# Substitutions in a nanobody against a YCII-related domain-containing protein

Target, a YCII-related domain-containing protein: MYFLLFYDYIENVVDKRTPYREAHLALVNEYLEQGEIQLAGAFADPVDGAVLVFKTENKEHIEEFVRQDPYVQNGLVTKWRIREWRVVTGK

Starting nanobody (VHH), numbered sequentially along its chain: EVQLVESGGGLVQAGESLRLSCAASGSIANFNVIGWYRQPPGKQREGVAAIYSGGGLRYAESVKGRFAISKANAKNTVYLQMNSLRPEDTAVYYCKVLIGIVSYWGQGTQVTVSS

Predicted starting complex, target first:
């Protein structure tokens, strides 16, 4: 199954994320290498949120990613949501 | 600092089992992700199984139901039980531990499954 994880970021997240960005990207890359994250990115102009595309049969793996994410642990994410995504094309 | 050493690989016949071990020389108690990867001949390395810090387990579709990842905290060791092996499981198998920003890799152990 595919899921979208949405993040809403604090104001000025580009500046505020600097101490945590390397660890965040390391975690994202691990999930990519295991095949659960397919694609991840922040919105542009403004950088006020992100979408991470998961391919997994277990929504709890996404919740575990959120719990481990330095961006969440350090208050850079004001809200997060998980939505199942029925992919029509491009898989 | 952590060093990982895989063992338990070898040559087996299709349908047989192997257990891979990954012994850590430093503590892995604070892991974010523990994983097994494999690189088949002439192919890119791929994820096989993982343990997330919260206890969740992930398996590649190709090994689900046949492989089981586990860890023994007291022995600081990670295992991959591989049952019902197939020729397409032939690969160099690696363990990996992510702790913070650092990924620690083993040197790999060869598994060869003949028909």
């Amino acid at each position: 199954m595919y899921f979208l994880l949405f993040y809403d970021y604090i104001e000025n997240v580009v500046d505020k994320r600097t101490p945590y960005r390397e660890a965040h990207l390391a975690l994202v890359n691990e999930y990519l290498e295991q095949g659960e994250i397919q694609l991840a990115g922040a919105f542009a102009d403004p950088v006020d949120g992100a979408v991470l595309v998961f391919k997994t049969e277990n929504k709890e793996h996404i919740e575990e990613f959120v719990r481990q994410d330095p961006y969440v642990q350090n208050g850079l994410v004001t809200k997060w949501r998980i939505r199942e995504w029925r992919v029509v094309t491009g898989k | 600092e952590v060093q990982l050493v895989e063992s338990g690989g070898g040559l087996v016949q299709a349908g047989e089992s192997l257990r891979l071990s990954c012994a850590a020389s430093g503590s892995i108690a604070n892991f974010n992700v523990i994983g097994w990867y494999r690189q088949p001949p002439g192919k890119q390395r791929e994820g096989v199984a993982a343990i997330y810090s919260g206890g969740g387990l992930r398996y590649a579709e190709s090994v689900k139901g046949r492989f089981a990842i586990s860890k023994a905290n007291a022995k600081n060791t990670v295992y991959l039980q591989m049952n019902s092996l197939r020729p397409e499981d032939t690969a160099v198998y690696y363990c990996k531990v992510l702790i913070g920003i650092v990924s620690y890799w083993g040197q790999g152990t060869q598994v060869t499954v003949s028909s």

All structures here are computed, and every effect on binding is a prediction rather than a measurement.

## Candidate 1: V102->D

V102->D, in CDR3, was predicted to be advantageous, and the candidate replaced the starting design as the incumbent. Neither valine nor aspartate stayed in contact with the target, so the contacts did not explain the gain.

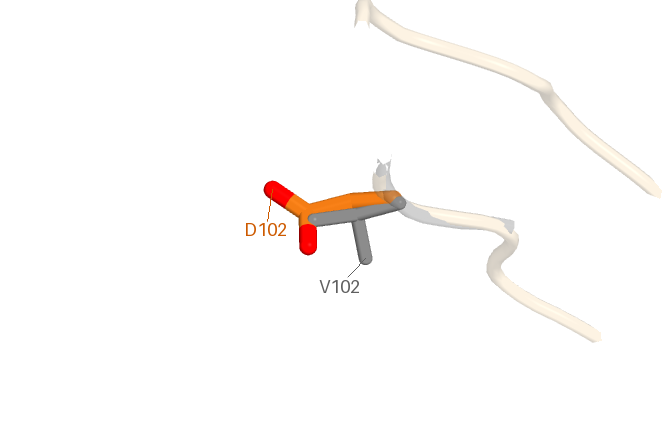
V102->D, with no target residue near enough to draw; close-ups show the old side chain in gray, the new in orange and target residues in blue. These views use one predicted model apiece and draw its polar contacts as dashes; the text follows the consensus of the predictions, so the two can differ.

## Candidate 2: R58->Y

The CDR2 substitution R58->Y was predicted to be damaging and was dropped. Arginine had hydrogen-bonded to the backbone and side chain of target Q34 and packed against Q34, E36 and H61. Tyrosine gave no reliable model of the complex. A rigid, neutral ring was probably a poor replacement for a flexible, positive hydrogen-bond donor beside a glutamate.

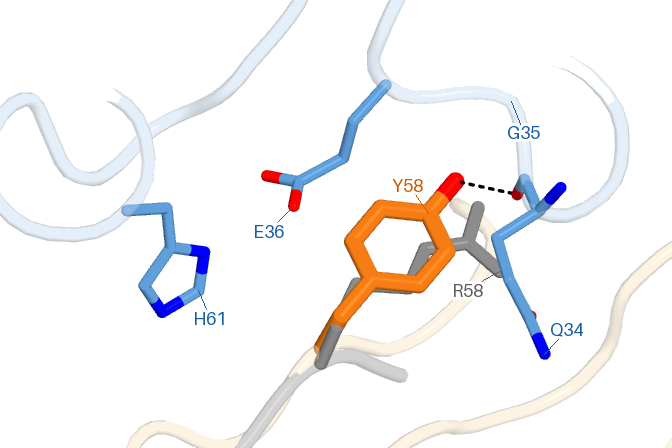
R58->Y with target Q34, G35, E36 and H61.

## Candidate 3: I101->A

Shortening a CDR3 side chain with I101->A was predicted to be advantageous, making this the incumbent. Alanine lay against target E22 and A23, just as isoleucine had. A methyl group apparently sufficed on this helical surface, although the unchanged contacts left the reason for the improvement unclear.

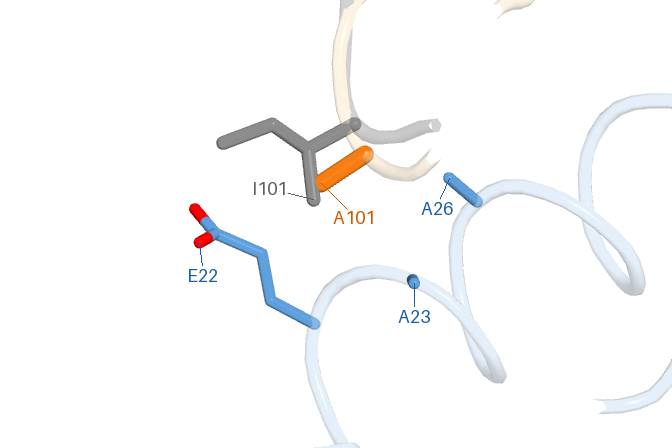
I101->A with target E22, A23 and A26.

## Candidate 4: S53->G

S53->G, in CDR2, was predicted to be tolerated, with essentially no change, and the incumbent stayed. Serine's hydrogen bond to target E64 disappeared, and glycine only grazed E64 and Q68. Binder N32 gained a backbone hydrogen bond to target Q68, which may have offset the loss.

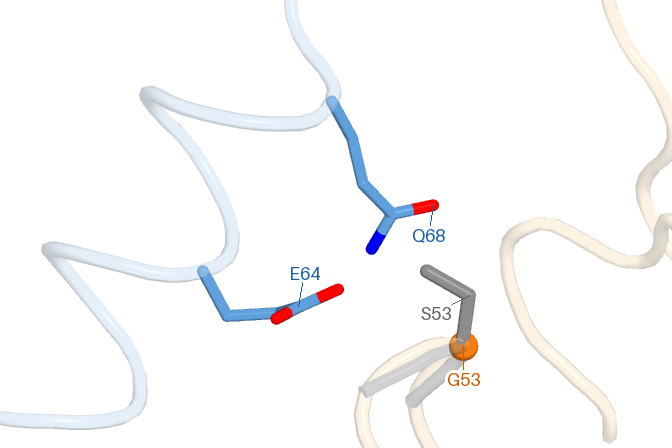
S53->G with target E64 and Q68.

## Candidate 5: V33->I/Y52->F

Together, V33->I/Y52->F were predicted to be damaging, and neither was kept. In CDR1, isoleucine retained valine's packing on target E30 and also reached Y31. In CDR2, phenylalanine still met target Y31 and H61, but lost tyrosine's hydrogen bond to E36 and its packing on E36 and E64. The backbone hydrogen bond from binder A49 to target Q34 also vanished. The missing hydroxyl was a plausible cause, though the substitutions were not separated.

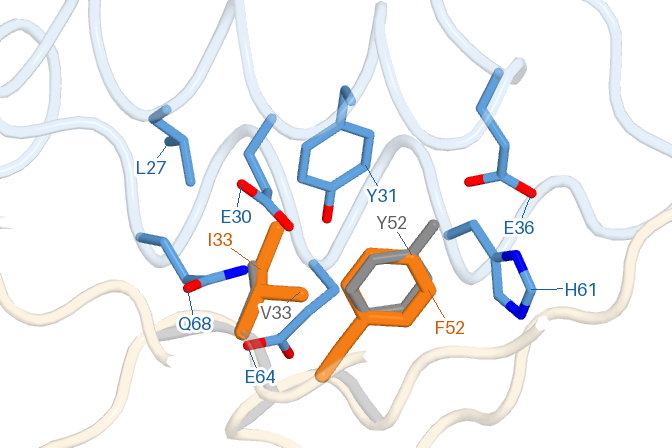
V33->I/Y52->F with target residues including E30, Y31, E36 and H61.

## Candidate 6: G56->Q/L98->N

G56->Q/L98->N was predicted to be strongly advantageous and became the incumbent. In CDR2, glutamine packed on target H61 and E64, where glycine had only brushed H61. In CDR3, asparagine gave up leucine's contacts with target A26 and L27 but kept E30.

Three hydrogen bonds appeared elsewhere: binder W36 backbone to target Q34, binder S53 to target R67, and binder S103 to target E30. The two amides may have let the nanobody settle more closely on this polar surface, but neither could be credited alone.

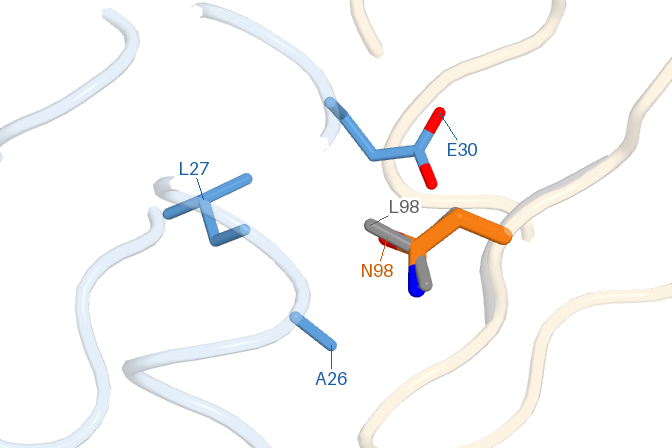
L98->N with target A26, L27 and E30.

## Candidate 7: Q56->H/N98->Y

Introducing two rings through Q56->H/N98->Y was predicted to be severely damaging, so the incumbent stood. Glutamine had rested on target H61 and E64, and asparagine on E30, whereas the candidate could not be docked with confidence. Either ring may have been too bulky or rigid for its site.

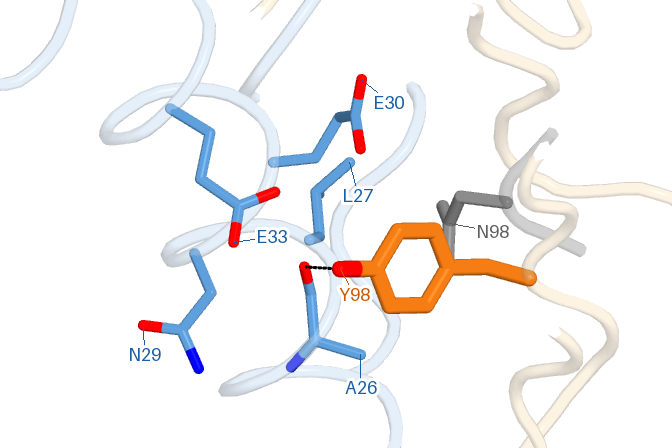
N98->Y with target A26, L27, N29, E30 and E33.

## Candidate 8: Q56->S/R58->N

The CDR2 pair Q56->S/R58->N was predicted to be damaging and was set aside. Serine scarcely reached target H61 and E64, on which glutamine had packed. Asparagine preserved arginine's hydrogen bond to the target Q34 backbone and its packing on E36 and H61, but lost the other Q34 contacts. Binder S53 also lost its hydrogen bond to target R67. Both replacements seemed too short to do the whole job of their predecessors.

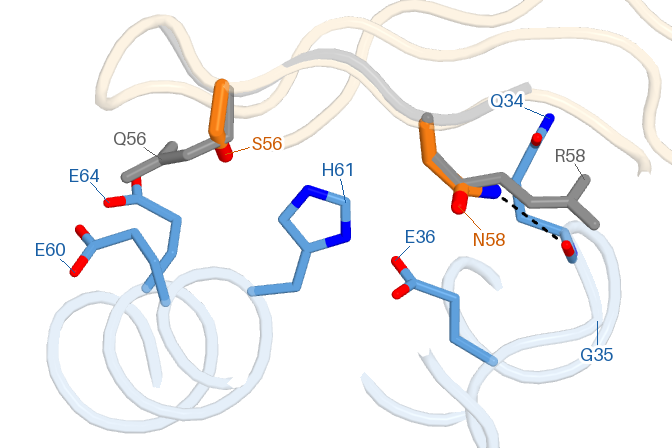
Q56->S/R58->N with target residues including Q34, E36, H61 and E64.

## Candidate 9: Q56->G/A101->I

Restoring two starting residues with Q56->G/A101->I was predicted to be highly damaging, and the incumbent was retained. Glycine made a backbone hydrogen bond to target E64 in place of glutamine's packing on H61 and E64. Isoleucine touched target E22 and A23, as alanine had. Binder S53 lost its hydrogen bonds to target E64 and R67. Candidate 3 had already favored alanine at 101, and the loss of glutamine probably added to the cost.

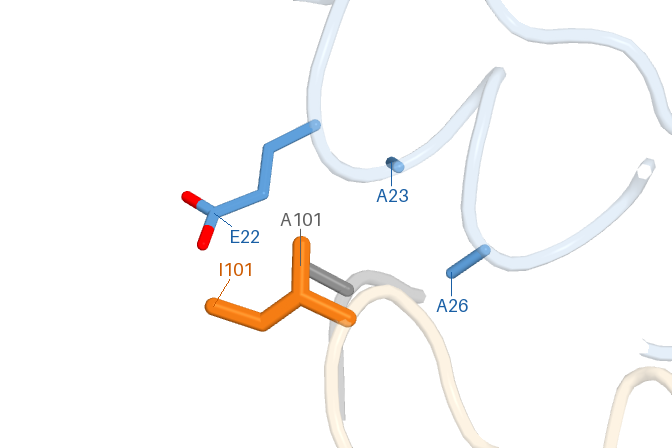
A101->I with target E22, A23 and A26.

## Candidate 10: N30->S

In CDR1, N30->S was predicted to be tolerated, bringing no clear benefit or cost, and was not carried forward. Neither residue made lasting contact with the target, consistent with a position that contributed little to recognition.

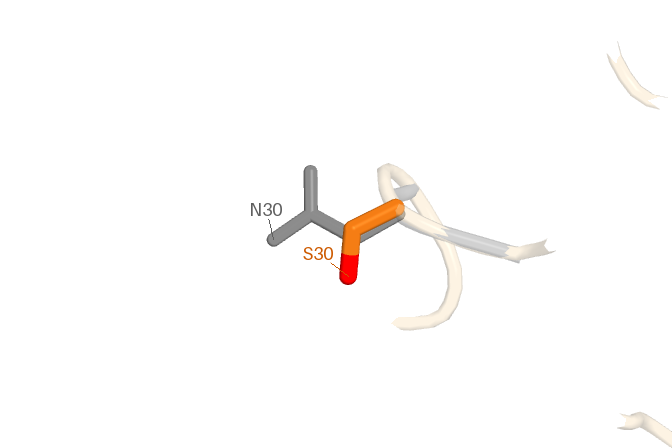
N30->S, with no target residue near enough to draw.

## Candidate 11: L57->D/S103->N

L57->D/S103->N was predicted to be very damaging and was discarded. In CDR2, aspartate kept leucine's backbone hydrogen bond to target H61. In CDR3, asparagine lost serine's hydrogen bond to target E30 and was left only skimming it. Binder Y52 gained packing on target E64, evidently without compensating. The lost bond and the added negative charge near an acidic surface were both possible causes.

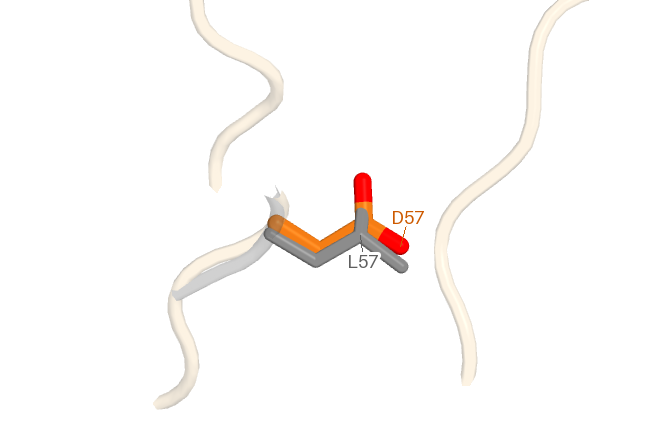
L57->D, with no target residue near enough to draw.

## Candidate 12: R58->Y/N98->Q

The combination R58->Y/N98->Q was predicted to be severely damaging, leaving the incumbent in place. No dependable model emerged to show what became of arginine's contacts with target Q34, E36 and H61, or asparagine's with E30. Tyrosine at 58 had unsettled the model by itself in candidate 2, so the effect of the longer amide at 98 remained unknown.

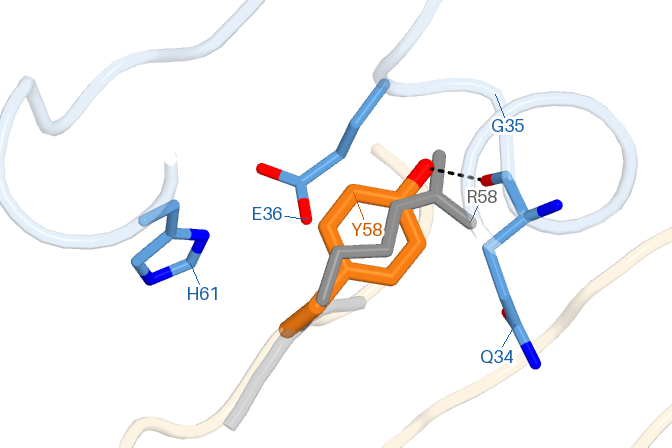
R58->Y with target Q34, G35, E36 and H61.

## Candidate 13: N32->Q/Q56->S

N32->Q/Q56->S was predicted to be heavily damaging and was not adopted. In the incumbent, CDR1's N32 hydrogen-bonded to target Q68, and Q56 packed on target H61 and E64. The candidate's placement was too uncertain for contacts to be read. Lengthening one side chain while shortening the other may have disturbed two holds on the same helical stretch.

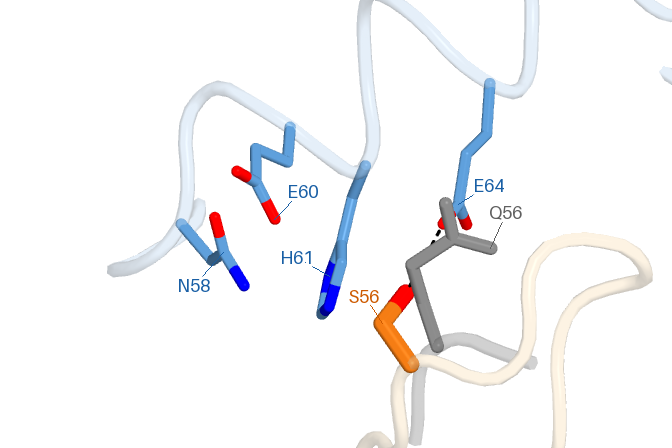
Q56->S with target N58, E60, H61 and E64.

## Candidate 14: S53->D

The single substitution S53->D was predicted to be strongly damaging and was rejected. Serine had hydrogen-bonded to target E64, R67 and Q68, while aspartate yielded no trustworthy complex. Since glycine had been tolerated, the missing hydroxyl was an unlikely explanation by itself. More probably, the larger, negative side chain crowded the site or repelled E64, despite the nearby R67.

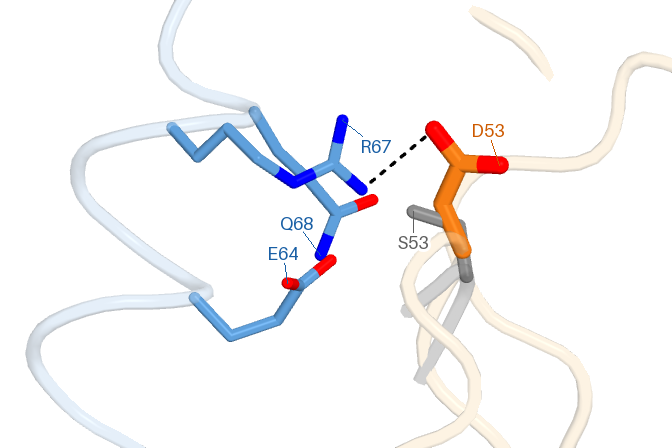
S53->D with target E64, R67 and Q68.

## Candidate 15: S103->N

On its own, S103->N was predicted to be damaging, and serine stayed. The hydrogen bond to target E30 gave way to glancing contact with A26 and E30, suggesting that the short hydroxyl was better placed for that carboxylate than an amide. The penalty was smaller than in candidate 11, implying that L57->D had added harm there.

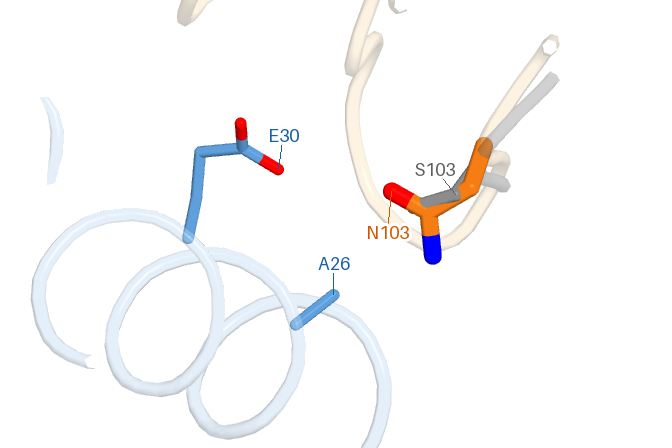
S103->N with target A26 and E30.

## Candidate 16: A29->S/S53->G

A29->S/S53->G was predicted to be advantageous and took over as the incumbent. CDR1 position 29 had no persistent target contact before or after. Glycine surrendered serine's hydrogen bonds to target E64, R67 and Q68 and only lightly met them, while binder N32 gained packing and a backbone hydrogen bond with Q68.

As in candidate 4, removing the side chain may have let N32 approach more closely. That earlier candidate had been neutral, however, so the gain could have depended on S29 or on the substitutions adopted in between.

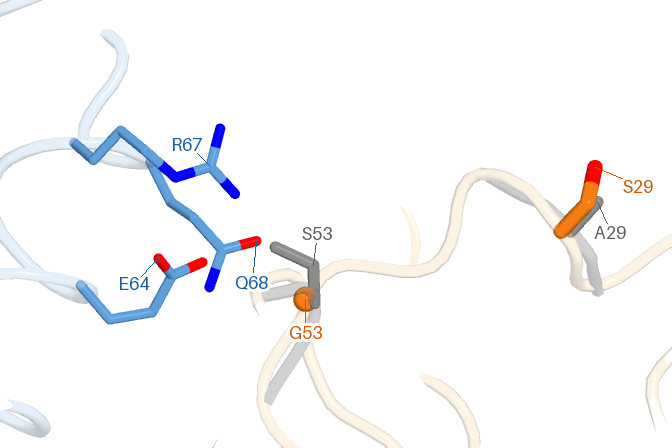
A29->S/S53->G with target E64, R67 and Q68.

## Candidate 17: G53->S/N98->L

The double reversion G53->S/N98->L was predicted to be damaging, and the incumbent held. Serine regained hydrogen bonds to target E64 and R67, leucine reached target A26 and L27 as well as E30, and binder Y52 picked up packing on target E64.

Elsewhere, binder N32 lost its packing on target Q68. The hydrogen bonds from binder W36 to target Q34 and binder S103 to target E30, which had arrived alongside N98, also disappeared. Richer contacts at the substituted positions apparently came at the expense of the wider fit.

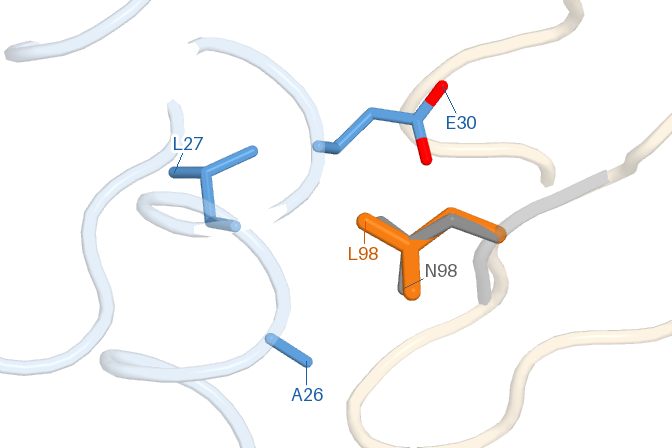
N98->L with target A26, L27 and E30.

## Candidate 18: V33->A

Trimming CDR1 with V33->A was predicted to be damaging, so valine was retained. Alanine still packed on target E30, but binder S103 lost its hydrogen bond to that glutamate. Valine's branched side chain may have helped hold E30 in position for its other partners.

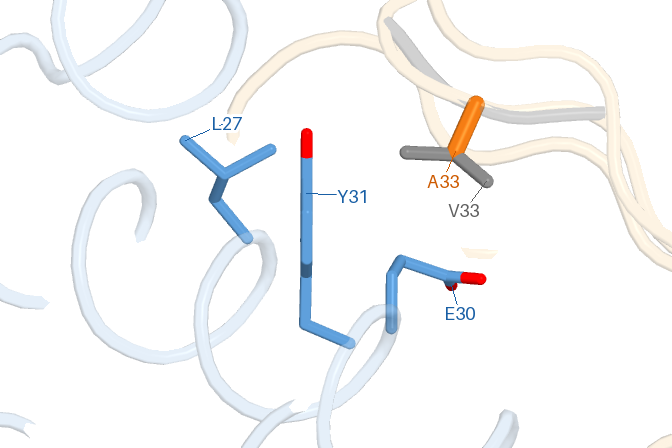
V33->A with target L27, E30 and Y31.

## The final design

The best design overall was candidate 16: EVQLVESGGGLVQAGESLRLSCAASGSISNFNVIGWYRQPPGKQREGVAAIYGGGQLRYAESVKGRFAISKANAKNTVYLQMNSLRPEDTAVYYCKVNIGADSYWGQGTQVTVSS

It carried A29->S/S53->G/G56->Q/L98->N/I101->A/V102->D. Its interface was modelled with confidence, and its predicted binding was far better than that of the starting nanobody.

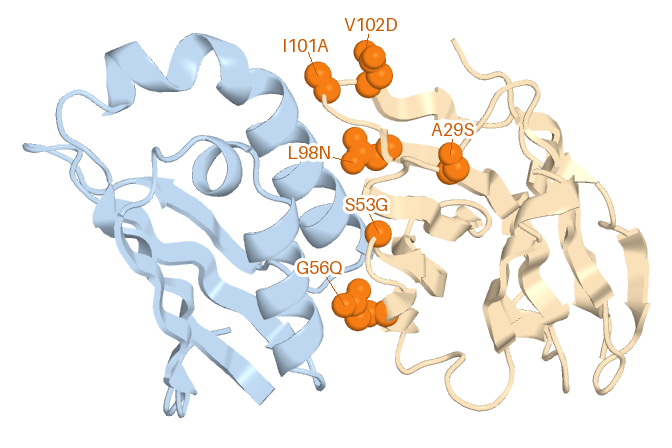
The final complex, with the target in pale blue, the binder in pale orange and side chains that differ from the start as orange spheres.

## What this target wants from a binder

The predictions favored a polar, closely fitted face over two acidic helical stretches. On the first, target E30 and Q34 carried much of the interface. Binder K96 formed salt bridges with E30 and E33, Y37 hydrogen-bonded to E30 and Q34, and the W36 and A49 backbones also bonded to Q34. These binder positions were never varied, so their importance was inferred from contacts alone. Single substitutions supported a long, positive arginine at binder 58, branched valine at 33, a small hydroxyl at 103 and alanine at 101.

On the second stretch, the favored design placed binder N32 against target Q68, a long amide at 56 across target H61 and E64, and little or no side chain at 53. Binder Y52 spanned target Y31 and H61, with its hydroxyl on E36. The preferences for N32, Y52, Q56 and the compact N98 came only from paired substitutions and were less certain.

The predictions disfavored aspartate at binder 53 and probably 57, although it helped at 102, away from the target. They also disfavored tyrosine at 58 and, in combination, rings at 56 and 98. Extra contact at one position was not enough: the favored designs preserved the surrounding hydrogen bonds to target E30, Q34 and Q68.